User: The target is Protein ElaA.

Target sequence: MNFQLKTFNELTTTELYNILKERTDVFVVEQNCPYPEVDGKDLQSYHLFKEENGEIIAYLRILPPGVSYPELSIGRVLVKEDYRGQKLAQQMMEQALSYITSELKETTVKIQAQHYLEDFYRSFGFEVISEVYLEDGIPHIDMLLKK

Starting binder: QIVKDYELKRFNAKDLDEAIEILKKNIKDEKELEKVIEFIKKKLKGGEIIIEVVKENGETTVFVFLYDDDFGDLNMYIVR

Backbone model:
């Protein structure tokens, strides 16, 4: 498997540093959106990522039930710019959902998705469960997957 | 808590020319308009151009998303 899945305590310090650097580069710098990106939830999360040449090229975190919602959630989905267009986000989501079902034994996943990515998440079976709203000024929707 | 006190309009532009027409109507600062056009020219790889215009409390924010079939979340430009 090309992707690694680790709990917070299984991450090396270098892995943690590179994850936070890439998340900051994408969600704060690239998107020009200053907000507290490191939000205290990483300690309770599973971290799914792929490295290439010592860099994080794709990443998401899985938040167990009760961390953000009563349901399990996924967030911080990113692909490094130079590696986009290679289906990495799709592959990573498929592996996360497989792990959630088979290893974590969870049947429900709730996400807060940027509105423009609705069709991407629908392709995995997520359905919209809210109206559009603004989070940090950016349009979002809530979506739910039930298995 | 979700509170709705904003207006949102979404446009799917089929090419750069259509995107520029939409952006000109919503971005008055010529320098910001040039920056967002340059962003699109530099980053567009044959996918869709999605423009969302949000008006909240008299302020206009323009989001430009360059979406392809893989993942477009990382190709966002914001004009406030």
């Amino acid at each position: 498997m090309n992707f690694q899945l680790k709990t917070f305590n299984e991450l090396t310090t270098t892995e943690l540093y590179n994850i936070l650097k890439e998340r900051t580069d994408v969600f704060v710098v690239e998107q020009n959106c200053p907000y507290p990106e490191v939000d205290g939830k990483d300690l309770q999360s599973y971290h799914l990522f792929k490295e290439e040449n010592g860099e994080i090229i794709a990443y998401l975190r899985i938040l167990p039930p009760g961390v953000s919602y009563p349901e399990l959630s996924i967030g911080r989905v990113l692909v490094k710019e130079d590696y986009r267009g290679q289906k990495l986000a799709q592959q990573m989501m498929e592996q996360a959902l497989s792990y959630i079902t088979s290893e974590l034994k969870e049947t429900t996943v709730k996400i807060q998705a940027q509105h423009y990515l609705e069709d991407f998440y629908r392709s995995f079976g997520f359905e919209v469960i809210s109206e559009v709203y603004l989070e940090d000024g950016i349009p979002h929707i809530d979506m739910l997957l039930k298995k | 808590q979700i509170v709705k006190d904003y207006e949102l309009k979404r446009f799917n532009a089929k090419d750069l020319d259509e995107a520029i027409e939409i952006l000109k109507k919503n971005i008055k600062d010529e320098k910001e308009l040039e920056k967002v056009i340059e962003f699109i020219k530099k980053k567009l790889k044959g996918g869709e151009i999605i423009i969302e215009v949000v008006k909240e409390n008299g302020e206009t924010t323009v989001f430009v998303f360059l979406y392809d079939d893989d993942f477009g979340d990382l190709n966002m430009y914001i004009v406030r």

Expert: All structures and binding changes here are computed rather than measured, and reflect how a prediction model rates each variant's interface.

User: How's binding affected by the first step, L74S?

Expert: Positively, in the prediction, so this becomes the working design. Binder L74 sits in a loop, resting against target V26 while its backbone hydrogen-bonds to target R84. Serine gives up V26, bonds to R84 through its side chain and meets target E30 with a backbone hydrogen bond. A small polar residue plausibly suits these charged neighbours better than leucine.

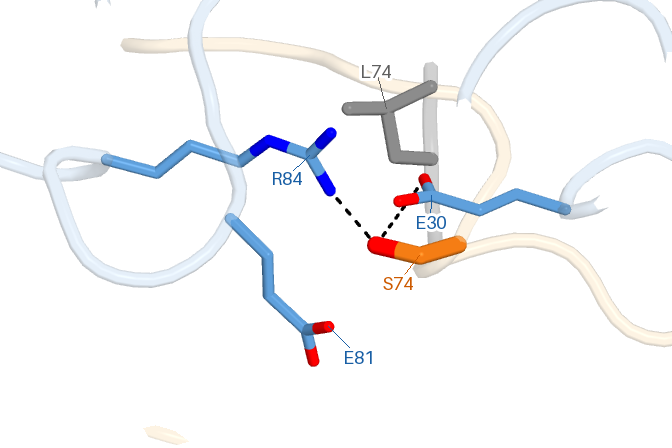
L74S is shown near target E30, E81 and R84, with the old side chain gray, the new one orange and target residues blue. These views use one predicted model apiece and draw its polar contacts as dashes; the discussion ignores those that don't recur across predictions.

User: How does Y67M+D70H+S74H alter the way the binder recognises the target?

Expert: Predicted recognition is essentially unchanged, and the working design stays. On the binder's third strand, M67 trades target L117 for Y116. Binder D70 hydrogen-bonds to the target backbone from G85 to A89, whereas H70 only grazes K87 and F120. Binder H74, however, nestles among target V26, L78, V79 and R84, and binder D73 gains bonds to target Q31 and Y116. These gains may offset the loss at 70.

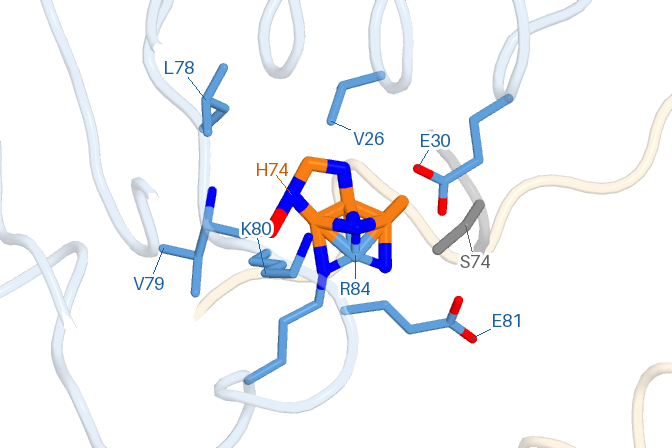
S74H is shown with target V26, E30, L78 to E81 and R84.

User: Does Q1R+Y6W+Y67W give better predicted affinity than the working design has?

Expert: No, poorer predicted affinity. Binder R1 forms a salt bridge with target E135, and W67 reaches target F120 as well as L117. But the backbone bonds from position 1 to target D136 disappear, W6 lacks tyrosine's bonds to target V132 and Y133, and binder I2 and V3 let go of target Y133 and L134. Loosening the binder's N-terminal segment may outweigh the additions.

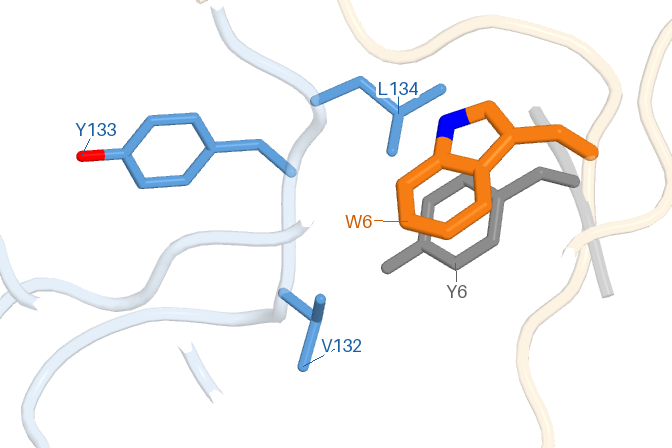
Y6W is shown beside target V132, Y133 and L134.

User: How's binding affected by S74D?

Expert: It isn't, really, according to the model, so serine stays. Aspartate makes a salt bridge with target R84, but leaves E30 and lies close to the similarly negative E81. Attraction and repulsion may roughly cancel on this mixed-charge patch.

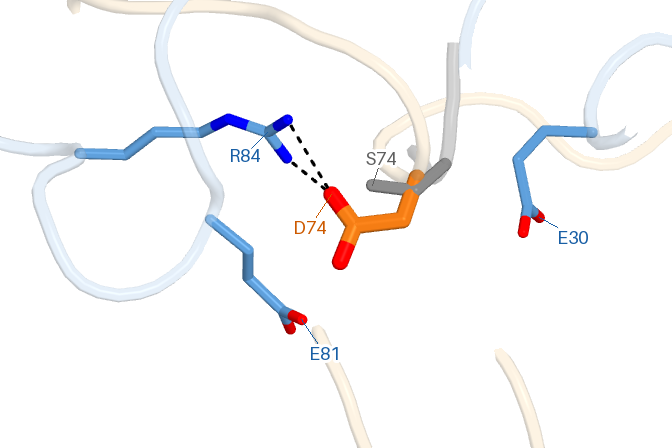
S74D is shown among target E30, E81 and R84.

User: How does I50Y+F63M+D70L alter recognition?

Expert: Predicted recognition worsens. On the binder's second strand, Y50 loses isoleucine's contact with target Y116. On the third, M63 keeps target I138 and P139 but misses G137. Binder L70 merely brushes the target loop that aspartate holds, having no side-chain oxygen to accept hydrogen bonds. That is a likely cost, though this step cannot separate the edits.

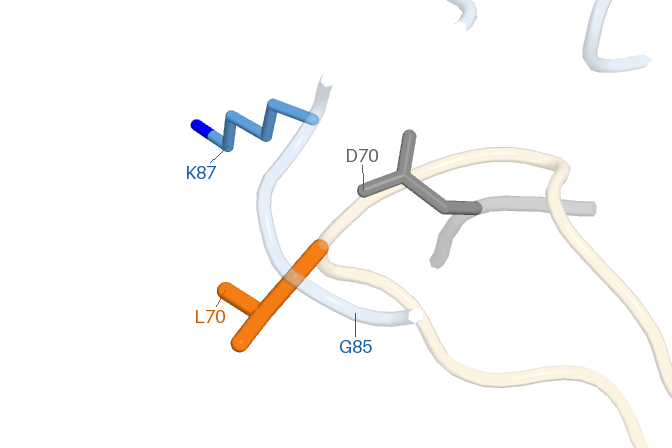
D70L is shown near target G85 and K87.

User: Is M76Y expected to give better affinity than the working design?

Expert: No, the expected affinity is about equal, and methionine stays. Binder M76, on the fourth strand, only skims target Q114. Tyrosine hydrogen-bonds to Q114 and also lies against Q31 and I138, while binder V3 loses its backbone pairing with target L134. Extra local contact need not improve the whole interface.

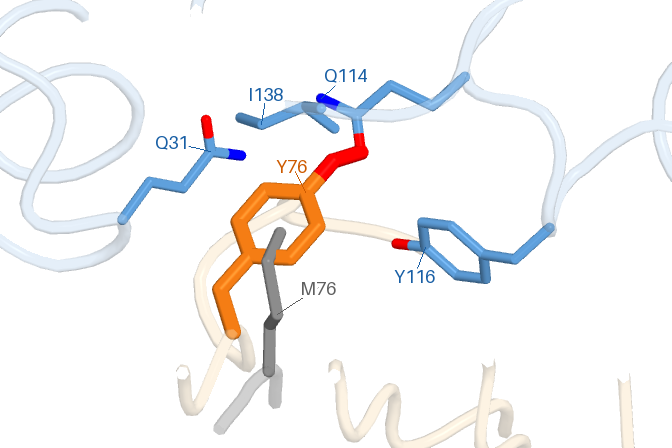
M76Y is shown with target Q31, Q114, Y116 and I138.

User: What happens to binding with I2V+E52L+F65M?

Expert: It is predicted to weaken. In the working design, I2 touches target Y133, E52 hydrogen-bonds to target H115, and F65 leans on target Y116. The edits shorten the first side chain, remove the second's carboxylate and take away the third's ring. The model cannot place this variant reliably, so its contacts offer no explanation.

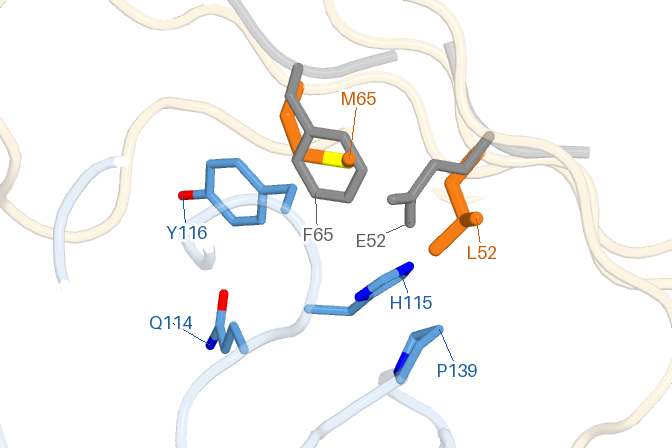
E52L+F65M is shown with target Q114, H115, Y116 and P139.

User: How does F63S+D70F+S74Y change the way the target is recognised?

Expert: Recognition worsens in the model. The binder's placement is too uncertain to describe new contacts. Chemically, it loses the ring that covers target G137 to P139 and the carboxylate that holds target G85 to A89, while adding bulk near target E30 and R84. Any of these could contribute.

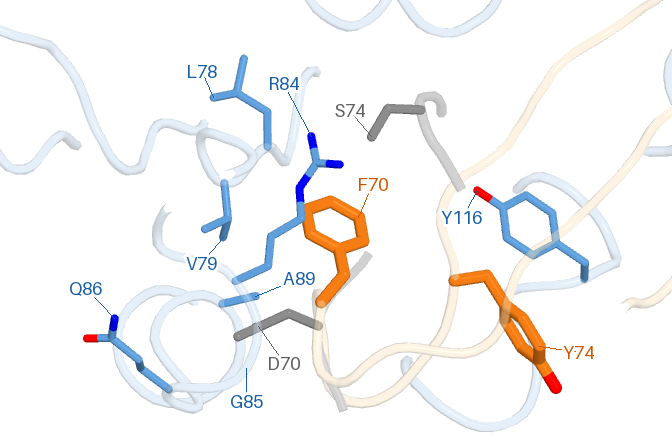
D70F+S74Y is shown with target L78, V79, R84 to Q86, A89 and Y116.

User: Does Y6F+F65Y+D69G give better computed affinity than the working design?

Expert: Yes, far better computed affinity, and all three edits carry forward. Binder F6 still lies along target V132, Y133 and L134, without tyrosine's hydrogen bonds, and Y65 still meets target Y116. Loop position 69 exchanges faint contact with target K87 for faint contact with A89 and F120, and binder L8 picks up target P139. These modest changes don't explain so large a gain. Glycine might let its loop bend more comfortably, but no edit is isolated here.

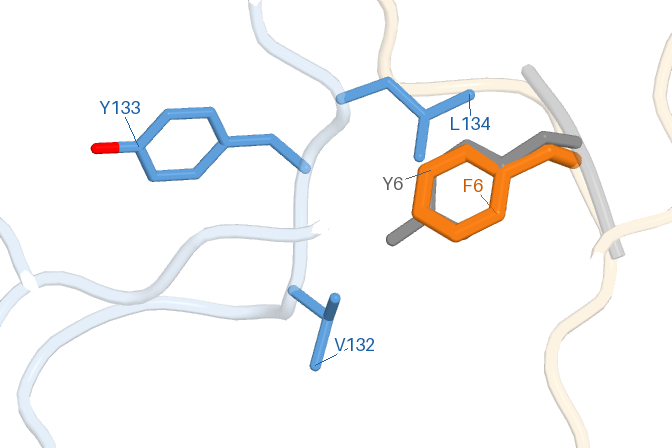
Y6F is shown alongside target V132, Y133 and L134.

User: How's binding affected by D70S?

Expert: Negatively, by prediction, so aspartate stays. Serine retains contact with target R84 but loses V79, K87 and the whole run of backbone bonds from G85 to A89. That target loop leads into a helix, where exposed backbone NH groups often cradle a negative charge. Serine is probably too short, and lacks the charge, to fill that role.

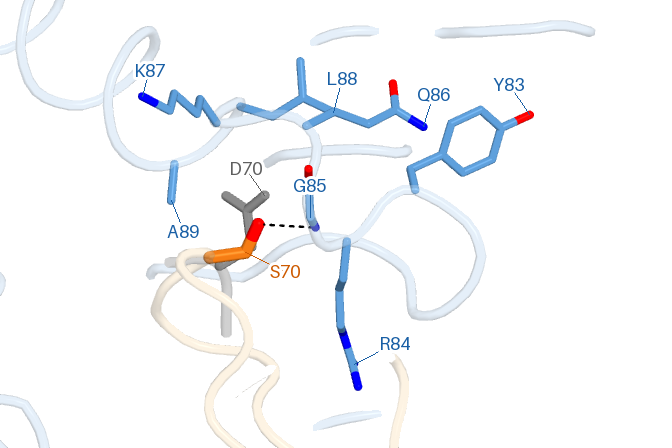
D70S is shown beside the target stretch from Y83 to A89.

User: What does L66Q do to recognition?

Expert: Modelled recognition worsens. Binder L66, on the third strand, has no lasting target contact, and glutamine scarcely reaches target Y116. Nearby, binder D70 slips off target V79 and R84, although new bonds form to the backbone of target F120 and Q90. The effect may be indirect, with a polar residue unsettling the binder's own packing.

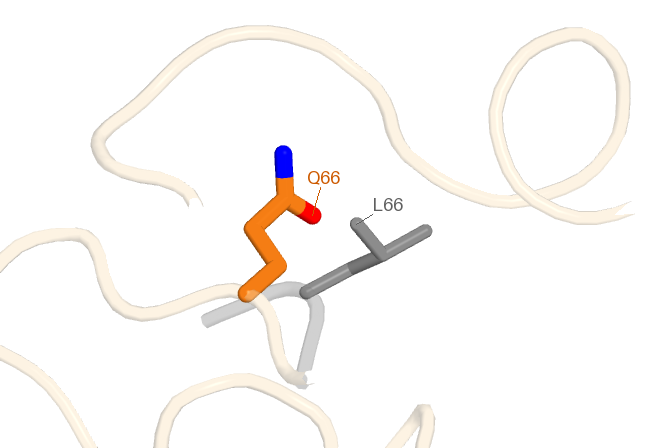
L66Q is shown with no target residue close enough to draw.

User: Does Y65F raise predicted affinity over the working design?

Expert: Yes, predicted affinity is better, and the edit is kept. Either ring rests against target Y116, so the hydroxyl appears dispensable. Elsewhere, binder K43 gains contact with target E81 and R84, and binder K45 bonds to E81's backbone, perhaps through a small shift in seating. Since this undoes F65Y, the earlier large gain probably comes from Y6F, D69G or both.

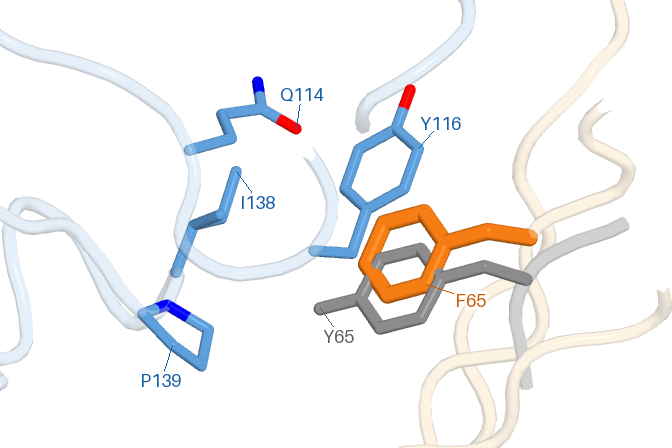
Y65F is shown with target Q114, Y116, I138 and P139.

User: How does binding respond to Q1R+K43H+M76Y?

Expert: Negatively, in the prediction. Binder R1 preserves the backbone pairing with target D136, and Y76 adds a bond to target Q31's backbone. On the binder's second helix, H43 replaces lysine's salt bridge to target E81 with a hydrogen bond and loses R84, while binder K45 also releases E81. As M76Y alone is neutral in an earlier background, suspicion leans toward the other edits, particularly the lost charge at 43.

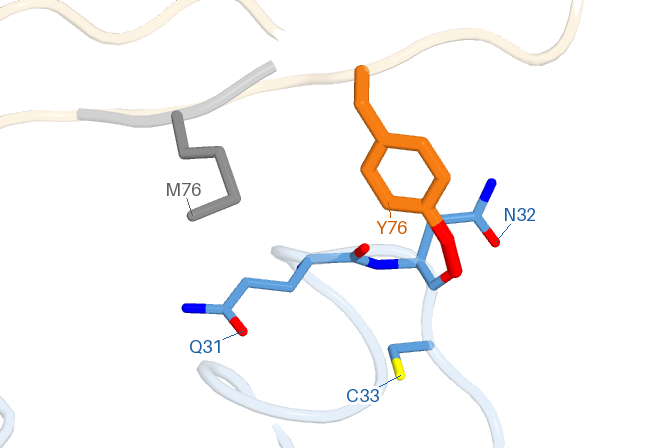
M76Y is shown near target Q31, N32 and C33.

User: How does V3P alter recognition of the target?

Expert: Predicted recognition worsens sharply. Binder V3 sits against target L134 and pairs with it backbone to backbone. Proline, which has no backbone NH and restricts the chain's shape, keeps neither interaction. Binder Q1 and I2 also lose their hold on target D136, Y133 and E135, suggesting that the tip of the chain peels away.

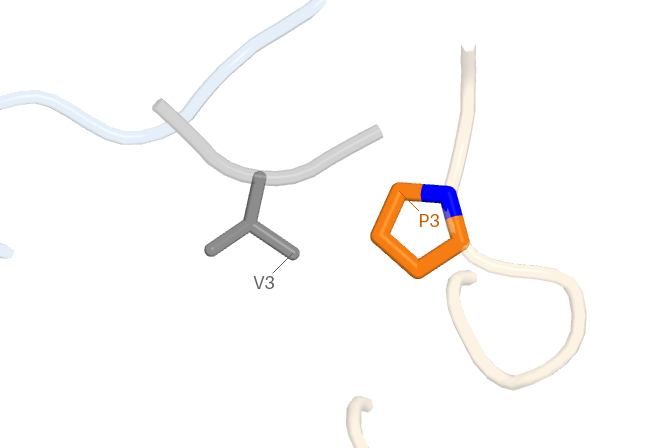
V3P is shown without target residues, as none is near enough to draw.

User: Does E56D+F65Y+D70S give better modelled affinity than the working design?

Expert: No, far poorer modelled affinity. Binder D56, on the second strand, makes firmer contact with target L134, and Y65 stays against target Y116. Binder S70 loses the bonds to target G85 through A89, just grazing K87 and F120. Both S70 and Y65 fare worse in single-edit comparisons, so their costs plausibly combine.

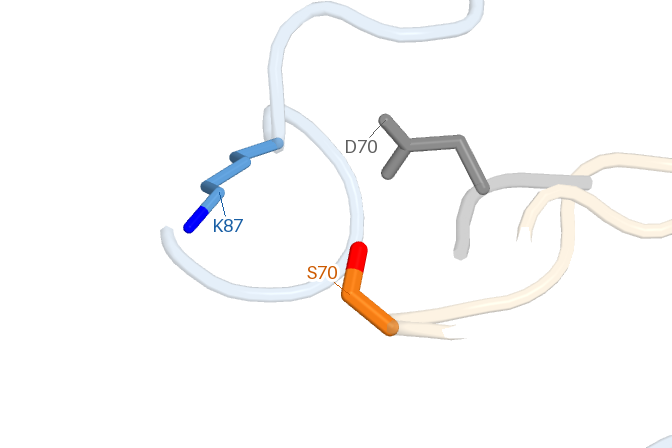
D70S is shown near target K87.

User: How's binding affected by F6I?

Expert: Very negatively, the model predicts. Binder F6 spans target V132, Y133 and L134, whereas isoleucine reaches only Y133. Binder Q1 and I2 lose their target contacts too. Hydrophobicity alone seems insufficient here, and a flat ring of suitable size may help seat the N-terminal segment.

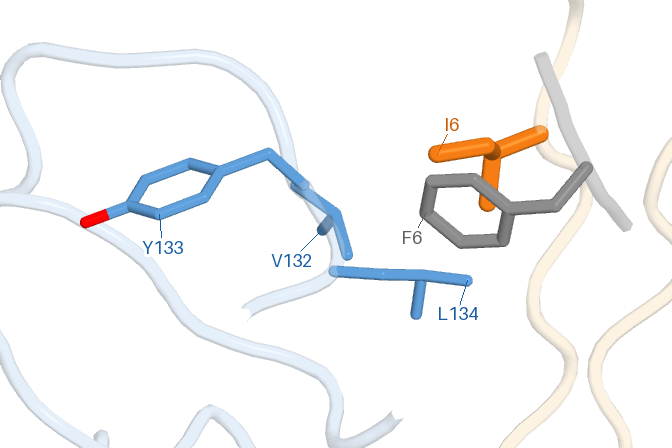
F6I is shown next to target V132, Y133 and L134.

User: How does Y67V change recognition?

Expert: Computed recognition becomes much worse. Binder Y67 lies against target L117, while the shorter valine meets Y116 instead. Hydrogen bonds from binder D68 to target G85 and from binder K43 to target R84 also vanish. The ring's reach may help position the neighbouring binder loop.

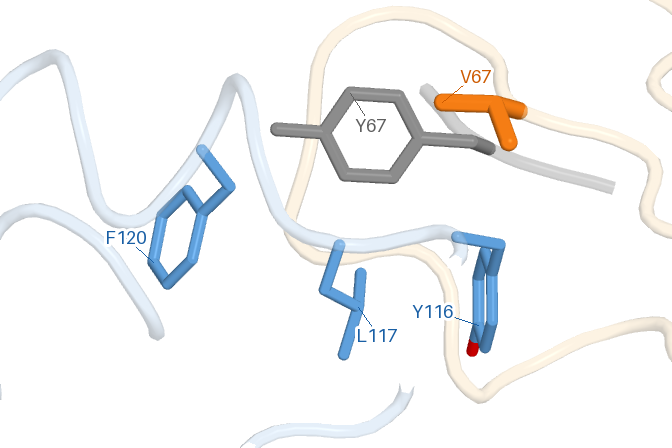
Y67V is shown with target Y116, L117 and F120.

User: Does I2N+Y67F+D70E improve on the working design's predicted affinity?

Expert: No, predicted affinity is far poorer. Binder N2 loses isoleucine's contacts with target Y133 and E135, and the flanking backbone pairings with D136 and L134 go too. Binder F67 keeps target L117 and adds Y116. Binder E70 preserves the charge and the bonds to target K87 through A89, but misses G85 and Q86. The released N-terminus and the longer acid are both plausible causes.

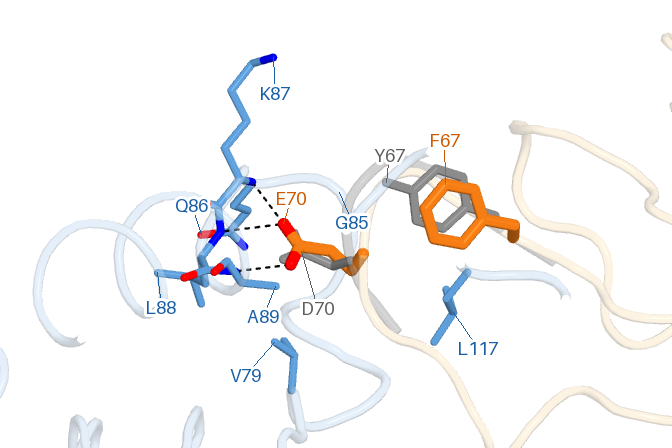
Y67F+D70E is shown with target V79, G85 to A89 and L117.

User: Which design comes out best overall?

Expert: The one carrying Y6F+D69G+L74S, which is predicted to bind far better than the start, with a confidently modelled interface.

Its sequence: QIVKDFELKRFNAKDLDEAIEILKKNIKDEKELEKVIEFIKKKLKGGEIIIEVVKENGETTVFVFLYDGDFGDSNMYIVR

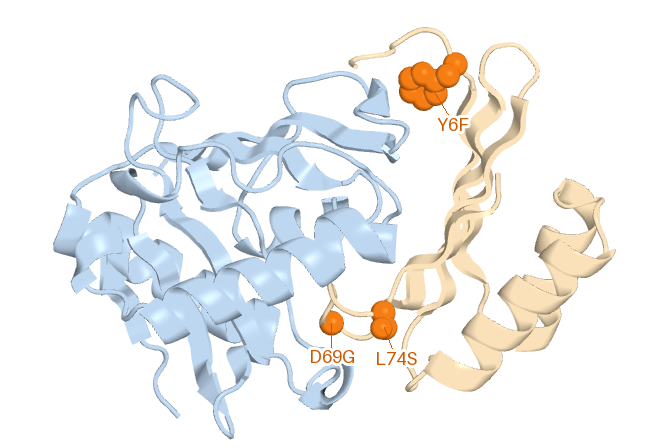
The whole final complex is shown with the target pale blue, the binder pale orange and side chains that differ from the start as orange spheres.

User: What does this target want from a binder?

Expert: The predictions favor aspartate at binder position 70, accepting backbone hydrogen bonds from target G85 to A89. Beside it, binder F71 fills a hydrophobic patch formed by target V77, A89, L117 and F120, though no step tests it. At 74, facing target E30 and E81, serine is preferred to leucine, and aspartate does about as well as serine.

Along target V132 to D136, they favor an N-terminus that can pair through its backbone, with hydrophobic I2 and V3 and an aromatic ring at 6. The best design combines F6 with G69, and their separate shares of the gain remain unresolved. The binder's sheet does best with F65 against target Y116 and Y67 against target L117. Binder F63 on target I138 and P139, E52 on target H115 and K43 on target E81 also look useful, on evidence from combined edits only.

The predictions argue against proline at 3, smaller branched side chains at 6 or 67, a hydroxyl on the ring at 65, glutamine at 66, and replacing the aspartate at 70.